# Variants of a minibinder against a flavodoxin

The target was the flavodoxin of *Negativicoccus succinicivorans*, a member of a family of small electron carriers. Its binding site comprised a largely nonpolar helix, a tryptophan-rich loop and a glycine-rich loop, together with a few charged side chains.

Target sequence: MAKPLIVYFSKTGHSKQLARLAQTLVGGDLCELNLVARYPENYILSVMRSGASLIAGELPKLRQIPDISAYREILLCYPLWWWELPTPVMRFLHDVDTTGKTIYPICSCGGGGLGKSVKRIRKLAPYAAVQKGIFIREADTNNKTAAESLAAYLAPLGK

The starting design was a 93-residue minibinder that met this site with its strands, a helix and loops.

Starting sequence: DPDDFVLFKYNAEKDSLLGLEVDDGKLIVVLFKKGDDKNEGELFMAIIPYDPSLDLRSGSFSFEFDGVTYSISDFKEVSEEEFERLLREYGFI

All structures and all effects on binding were computed predictions, and none was measured. Each variant was compared with its parent, the best design up to that point, and every edit was made in the binder.

## 1. p.Met45Ala

Carrying p.Met45Ala, the design was predicted to bind far more strongly than its parent. Binder Met45, on the fourth strand, had rested against Ala52 and Ile55 of the target helix. Alanine kept both contacts, and binder Ile28 now reached target Arg49. The smaller side chain probably let the strands settle closer to the helix. The edit was carried forward.

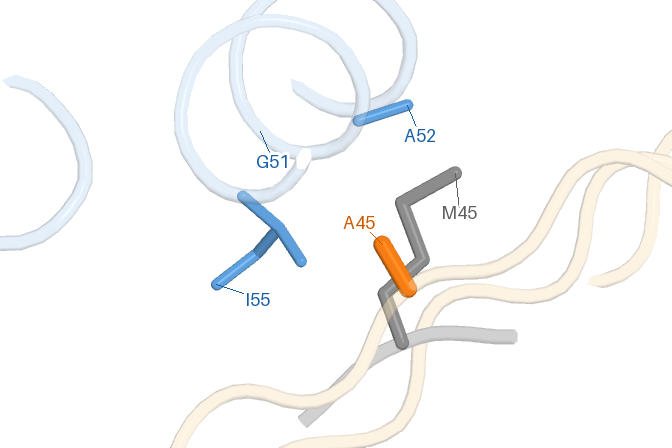
Edit p.Met45Ala, with the old side chain in gray, the new one in orange, and target Gly51, Ala52 and Ile55 in blue. In every panel, a dashed line is a polar contact in that particular model; the text goes by what most predictions agree on, which may be fewer bonds.

## 2. p.Glu21Gln

In the presence of p.Glu21Gln, modelled binding appeared diminished. On the second strand, binder Glu21 had lain against target Leu45 and formed a salt bridge with target Arg49. Glutamine, similar in size but neutral, preserved only the Leu45 contact, which suggested that the charge mattered. The parent was retained.

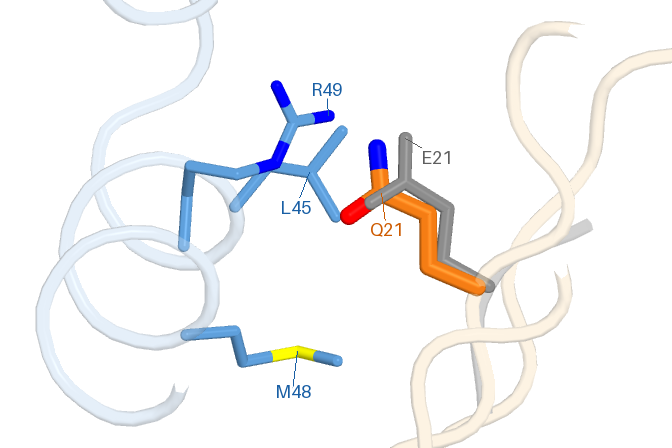
Edit p.Glu21Gln beside target Leu45, Met48 and Arg49.

## 3. p.Glu21Asp

After p.Glu21Asp, the predicted affinity was lower. Aspartate maintained both the contact with target Leu45 and the salt bridge to Arg49, and binder Asp23 gained packing against that arginine. However, binder Val6 parted from Leu45 and binder Ile28 from Arg49. Making the bridge with a shorter side chain may have disturbed its neighbours. Glutamate stayed.

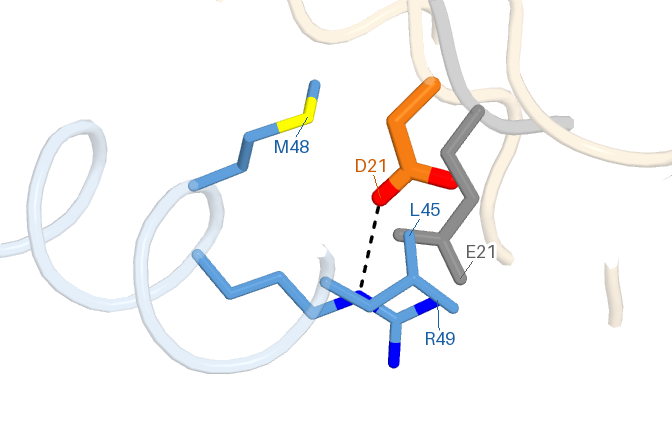
Edit p.Glu21Asp with target Leu45, Met48 and Arg49.

## 4. p.Gly19Val

Given p.Gly19Val, computed binding dropped sharply. Binder Gly19, on the second strand, had only grazed target Met48, whereas valine pressed against it. Binder Lys38 and Phe92 gained contacts with the target loops, but binder Val30 lost target Trp82, and binder Glu40 lost its salt bridge to target Lys116. Valine branches close to the backbone, and that shape may have shifted the binder unfavorably. The edit was discarded.

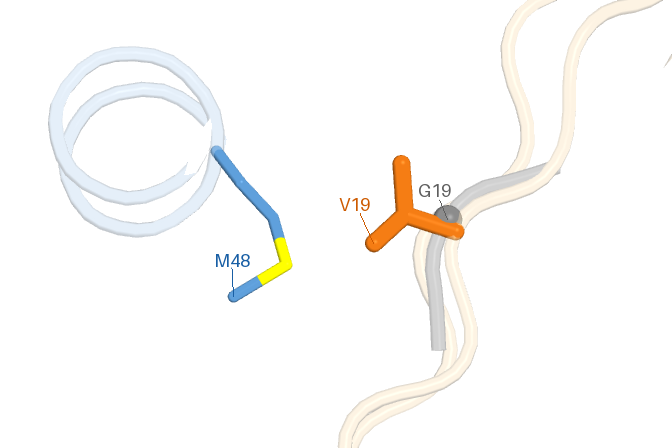
Edit p.Gly19Val next to target Met48.

## 5. p.Glu21Met

Carrying p.Glu21Met, the variant was expected to be a weaker binder than the parent. Methionine lay along target Leu45 and Arg49 but could form no salt bridge, and binder Ile28, Val30 and Glu40 each lost packing. Taken together, the replacements at position 21 implied a need for both the charge and the reach of glutamate, which was kept.

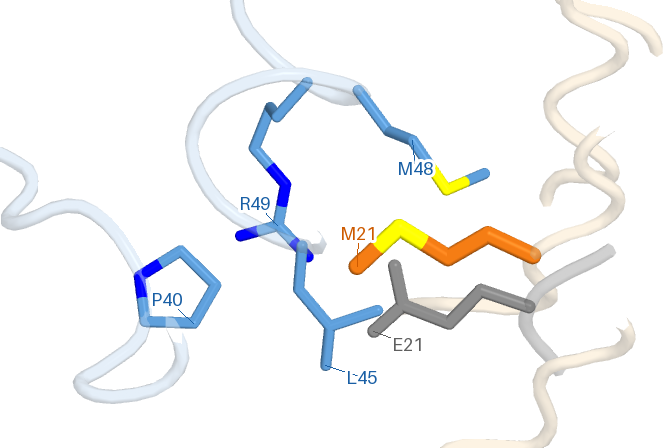
Edit p.Glu21Met among target Pro40, Leu45, Met48 and Arg49.

## 6. p.Asp23Lys

In the presence of p.Asp23Lys, predicted binding appeared unaffected. Binder Asp23, also on the second strand, had made its own salt bridge with target Arg49, which lysine scarcely reached. Binder Ile28 and Val30 lost contacts as well. This bridge seemed more dispensable than the one from Glu21. The parent remained in place.

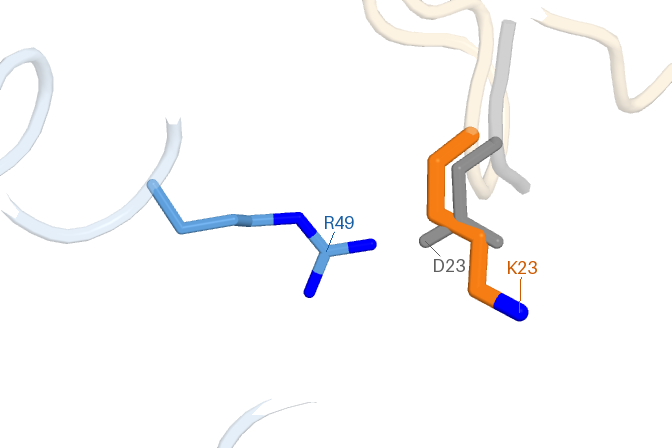
Edit p.Asp23Lys near target Arg49.

## 7. p.Glu40Arg

After p.Glu40Arg, the computed affinity was about the same. From a binder loop, Glu40 had leaned on target Trp83 and Lys116, pairing with the lysine's charge. Arginine still touched both but brought like charges together. Solvent may have screened the charges enough to make their sign unimportant. The edit was not adopted.

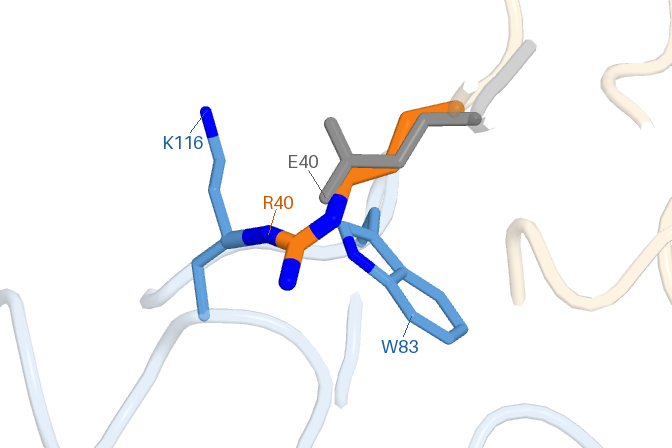
Edit p.Glu40Arg with target Trp83 and Lys116.

## 8. p.Leu43Ala

Given p.Leu43Ala, modelled binding dropped. Binder Leu43, on the fourth strand, had spanned Ile55 of the target helix and Trp82 of the target loop. Alanine reached only Trp82, and binder Ile28 and Glu40 lost contacts, although Phe92 gained one. Unlike nearby position 45, this position apparently needed bulk to fill the space between helix and loop. Leucine was retained.

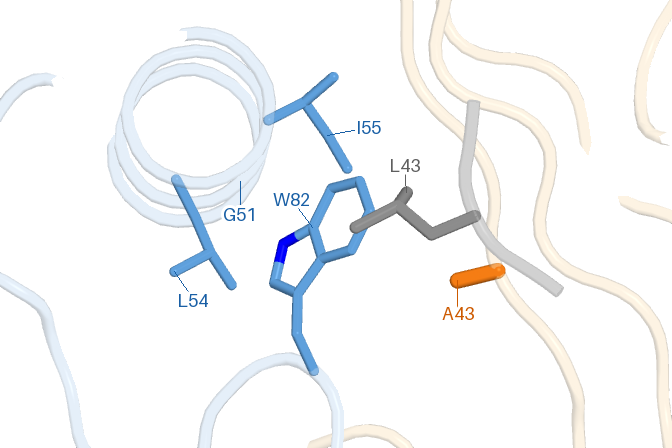
Edit p.Leu43Ala among target Gly51, Leu54, Ile55 and Trp82.

## 9. p.Lys38Pro

Carrying p.Lys38Pro, the design was predicted to bind much like its parent. Binder Lys38, in a loop, had no lasting contact with the target, and proline merely brushed target Trp83. The salt bridge from binder Glu40 to target Lys116 disappeared, another sign that it contributed little. The edit was set aside.

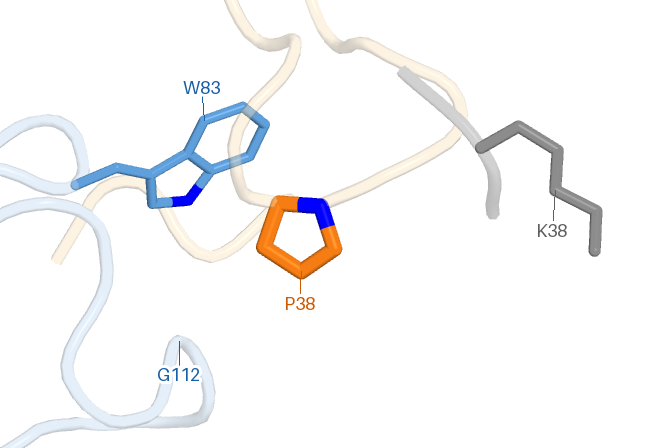
Edit p.Lys38Pro near target Trp83 and Gly112, with the old binder superimposed on the new pose.

## 10. p.Phe92Val

In the presence of p.Phe92Val, computed binding appeared enhanced. In the binder's C-terminal loop, Phe92 had rested on target Trp82 and shared a main-chain hydrogen bond with it. Valine extended both kinds of interaction to target Trp83, which binder Phe32 now also touched, while binder Glu40 parted from target Lys116. The smaller residue, well suited to an extended backbone, plausibly helped the two chains pair. This variant became the parent.

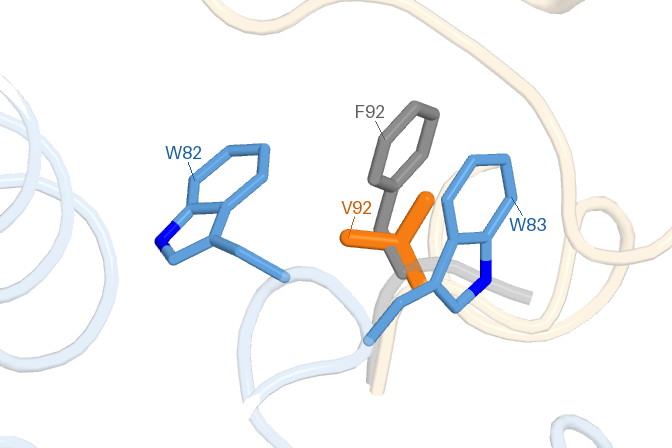
Edit p.Phe92Val beside target Trp82 and Trp83.

## 11. p.Asp23Tyr

After p.Asp23Tyr, the expected affinity was essentially unchanged. Tyrosine exchanged the salt bridge with target Arg49 for packing against the same residue, and binder Ile28 lost its contact there. As with lysine, the result suggested that position 23 did not require an acid. The parent was kept.

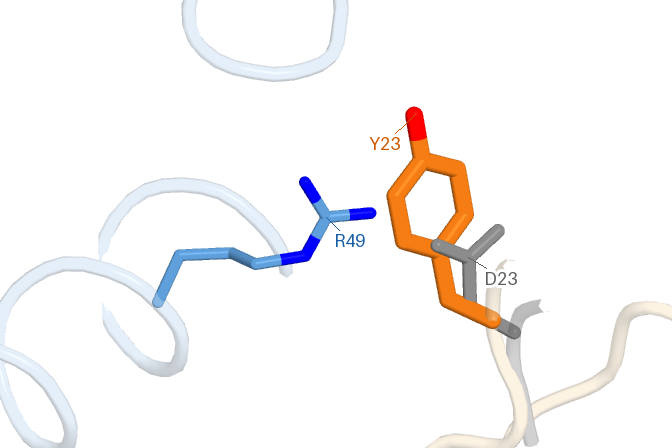
Edit p.Asp23Tyr next to target Arg49.

## 12. p.Leu20Ala

Given p.Leu20Ala, predicted binding stayed level. Leucine and alanine alike made only glancing contact with target Met48, although binder Ile47 newly met target Ala52. Side chains alternate direction along a strand, so binder position 20 probably faced away from the interface used by positions 19 and 21. The edit was not taken forward.

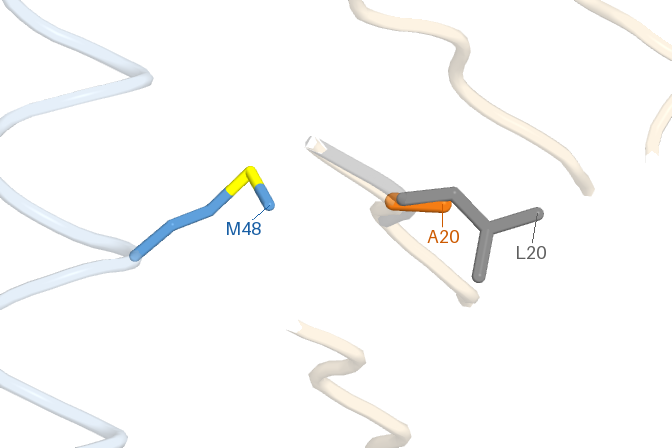
Edit p.Leu20Ala with target Met48.

## 13. p.Val30Gln

Carrying p.Val30Gln, the variant was modelled as a weaker binder than the parent. Binder Val30, on the third strand, had nestled against target Met48 and Trp82. Glutamine left Trp82, lay against target Met48 and Ala52, and hydrogen-bonded to their backbone. Binder Phe83 and Tyr90 gained contacts, while Glu21, Ile28 and Ala45 lost some. The new hydrogen bonds presumably did not repay the cost of fitting a longer, polar group into nonpolar surroundings. Valine stayed.

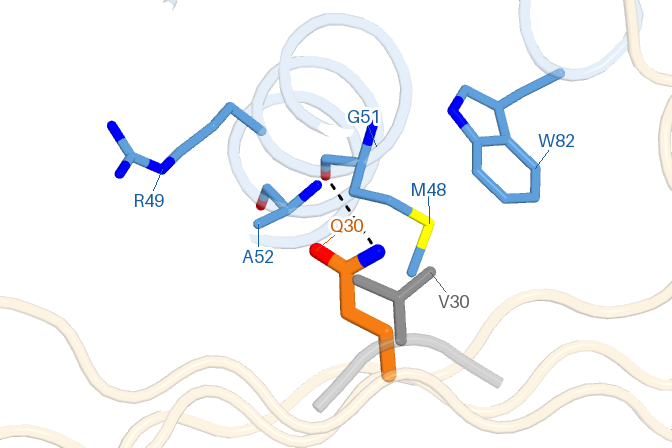
Edit p.Val30Gln among target Met48, Arg49, Gly51, Ala52 and Trp82.

## 14. p.Leu87Val

In the presence of p.Leu87Val, predicted binding appeared greatly diminished. Leu87 had reached from the binder helix to target Trp82, whereas valine made no persistent contact with the target. New interactions at binder Glu40 and Ile93 did not compensate. The shorter side chain probably left a gap, and valine's low helix propensity may have added to the cost. The edit was rejected.

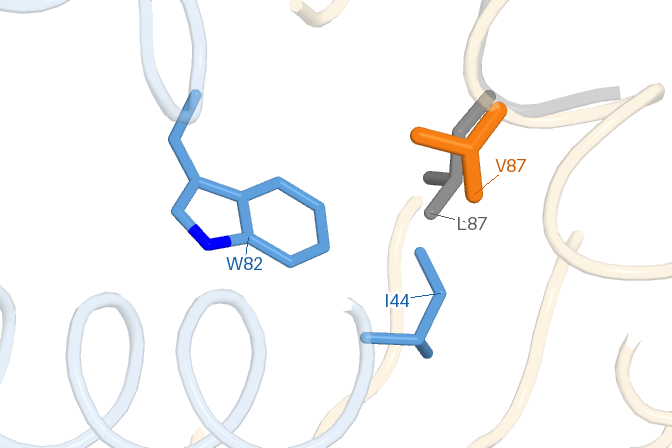
Edit p.Leu87Val with target Ile44 and Trp82.

## 15. p.Asn39Asp

After p.Asn39Asp, the modelled affinity was about the same. Either residue in this binder loop only skimmed target Trp83 and Gly112, so the added charge apparently had little to act on. Binder Ile47 gained contact with target Ala52 without evident benefit. The parent was unchanged.

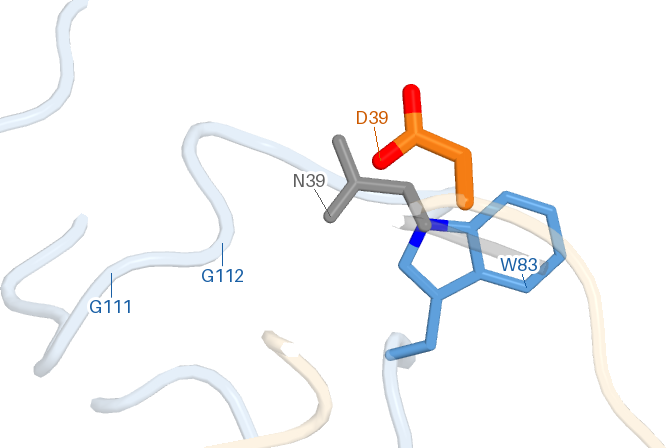
Edit p.Asn39Asp near target Trp83, Gly111 and Gly112.

## 16. p.Gly19Phe + p.Phe32Thr

Given p.Gly19Phe + p.Phe32Thr, computed binding rose. Where glycine had hardly reached the target, binder Phe19 covered target Leu45 and Met48. On the third strand, binder Thr32 kept the former phenylalanine's contact with target Trp82 but gave up Trp83. Among other shifts, binder Phe8 moved from target Ile44 to Leu45, binder Phe83 gained target Met48, and binder Leu87 left Trp82.

A flat ring may have suited the nonpolar helix face better than the branched valine tried at position 19. However, the parents differed and neither edit was tested alone, so the gain could be assigned only to the pair. Both were carried forward.

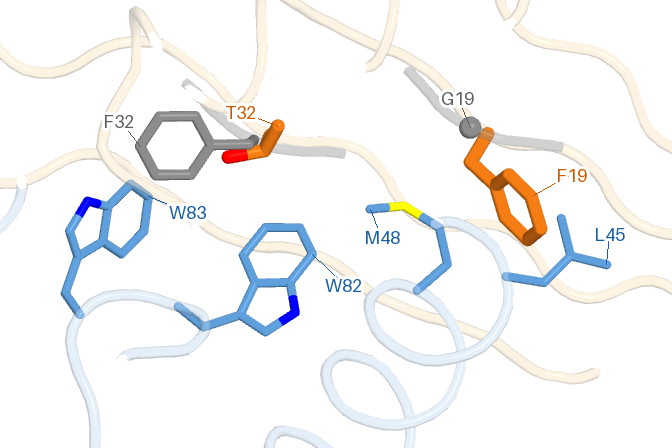
Edits p.Gly19Phe + p.Phe32Thr with target Leu45, Met48, Trp82 and Trp83.

## 17. p.Gly41Trp

Carrying p.Gly41Trp, the design was predicted to bind more weakly than its parent. Binder Gly41, in a loop, had lain at the fringe of target Trp83. Tryptophan engaged both target Trp82 and Trp83, and binder Asn39 also met Trp83. Yet binder Tyr90 lost its backbone hydrogen bond to Trp83, and binder Ile28 and Glu40 lost packing. The large ring may have crowded this region or strained a loop suited to glycine. The edit was dropped.

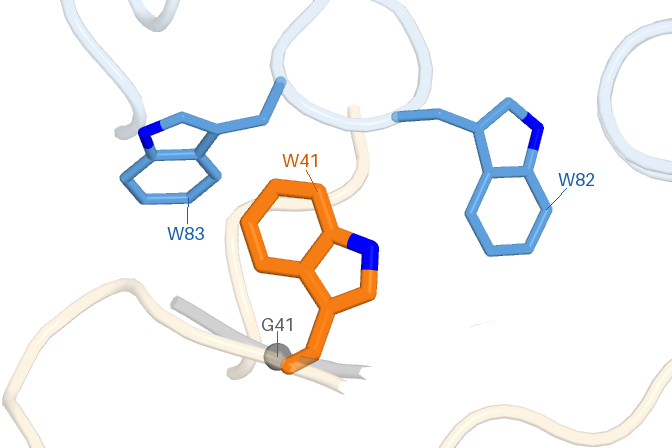
Edit p.Gly41Trp beside target Trp82 and Trp83.

## The resulting design and the target's preferences

The best design was variant 16, which combined p.Gly19Phe + p.Phe32Thr + p.Met45Ala + p.Phe92Val. It was predicted to bind far better than the starting design, and its interface was modelled with confidence.

Final sequence: DPDDFVLFKYNAEKDSLLFLEVDDGKLIVVLTKKGDDKNEGELFAAIIPYDPSLDLRSGSFSFEFDGVTYSISDFKEVSEEEFERLLREYGVI

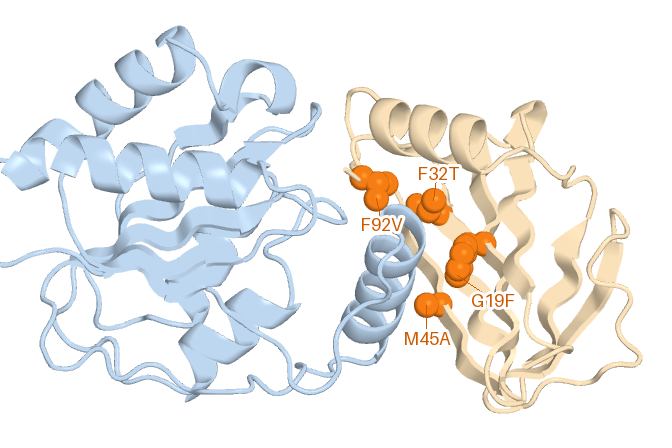
The whole final complex, with the target in pale blue, the binder in pale orange, and side chains that differ from the start as orange spheres.

Against the target helix, the predictions favored nonpolar binder side chains sized to their spaces: alanine at 45 facing Ala52 and Ile55, leucine at 43 spanning Ile55 and Trp82, and valine at 30 touching Met48 and Trp82. Leucine was strongly preferred to valine at binder position 87, which finally lay against target Ile44 and Met48. Phenylalanine at 19 was favored in combination with threonine at 32.

At the target's tryptophan loop, the predictions favored a compact valine at binder position 92, with main-chain hydrogen bonding. The clearest preference for charge was glutamate at binder position 21, opposite target Arg49, whereas binder positions 20, 23, 38, 39 and 40 tolerated the replacements tried.

The predictions argued against shortening or neutralizing binder Glu21, trimming the leucines at 43 and 87, or introducing valine at 19, glutamine at 30 or tryptophan at 41. Those last three all added local contacts while disturbing others, suggesting that a side chain's fit with the whole interface mattered more than how much it touched.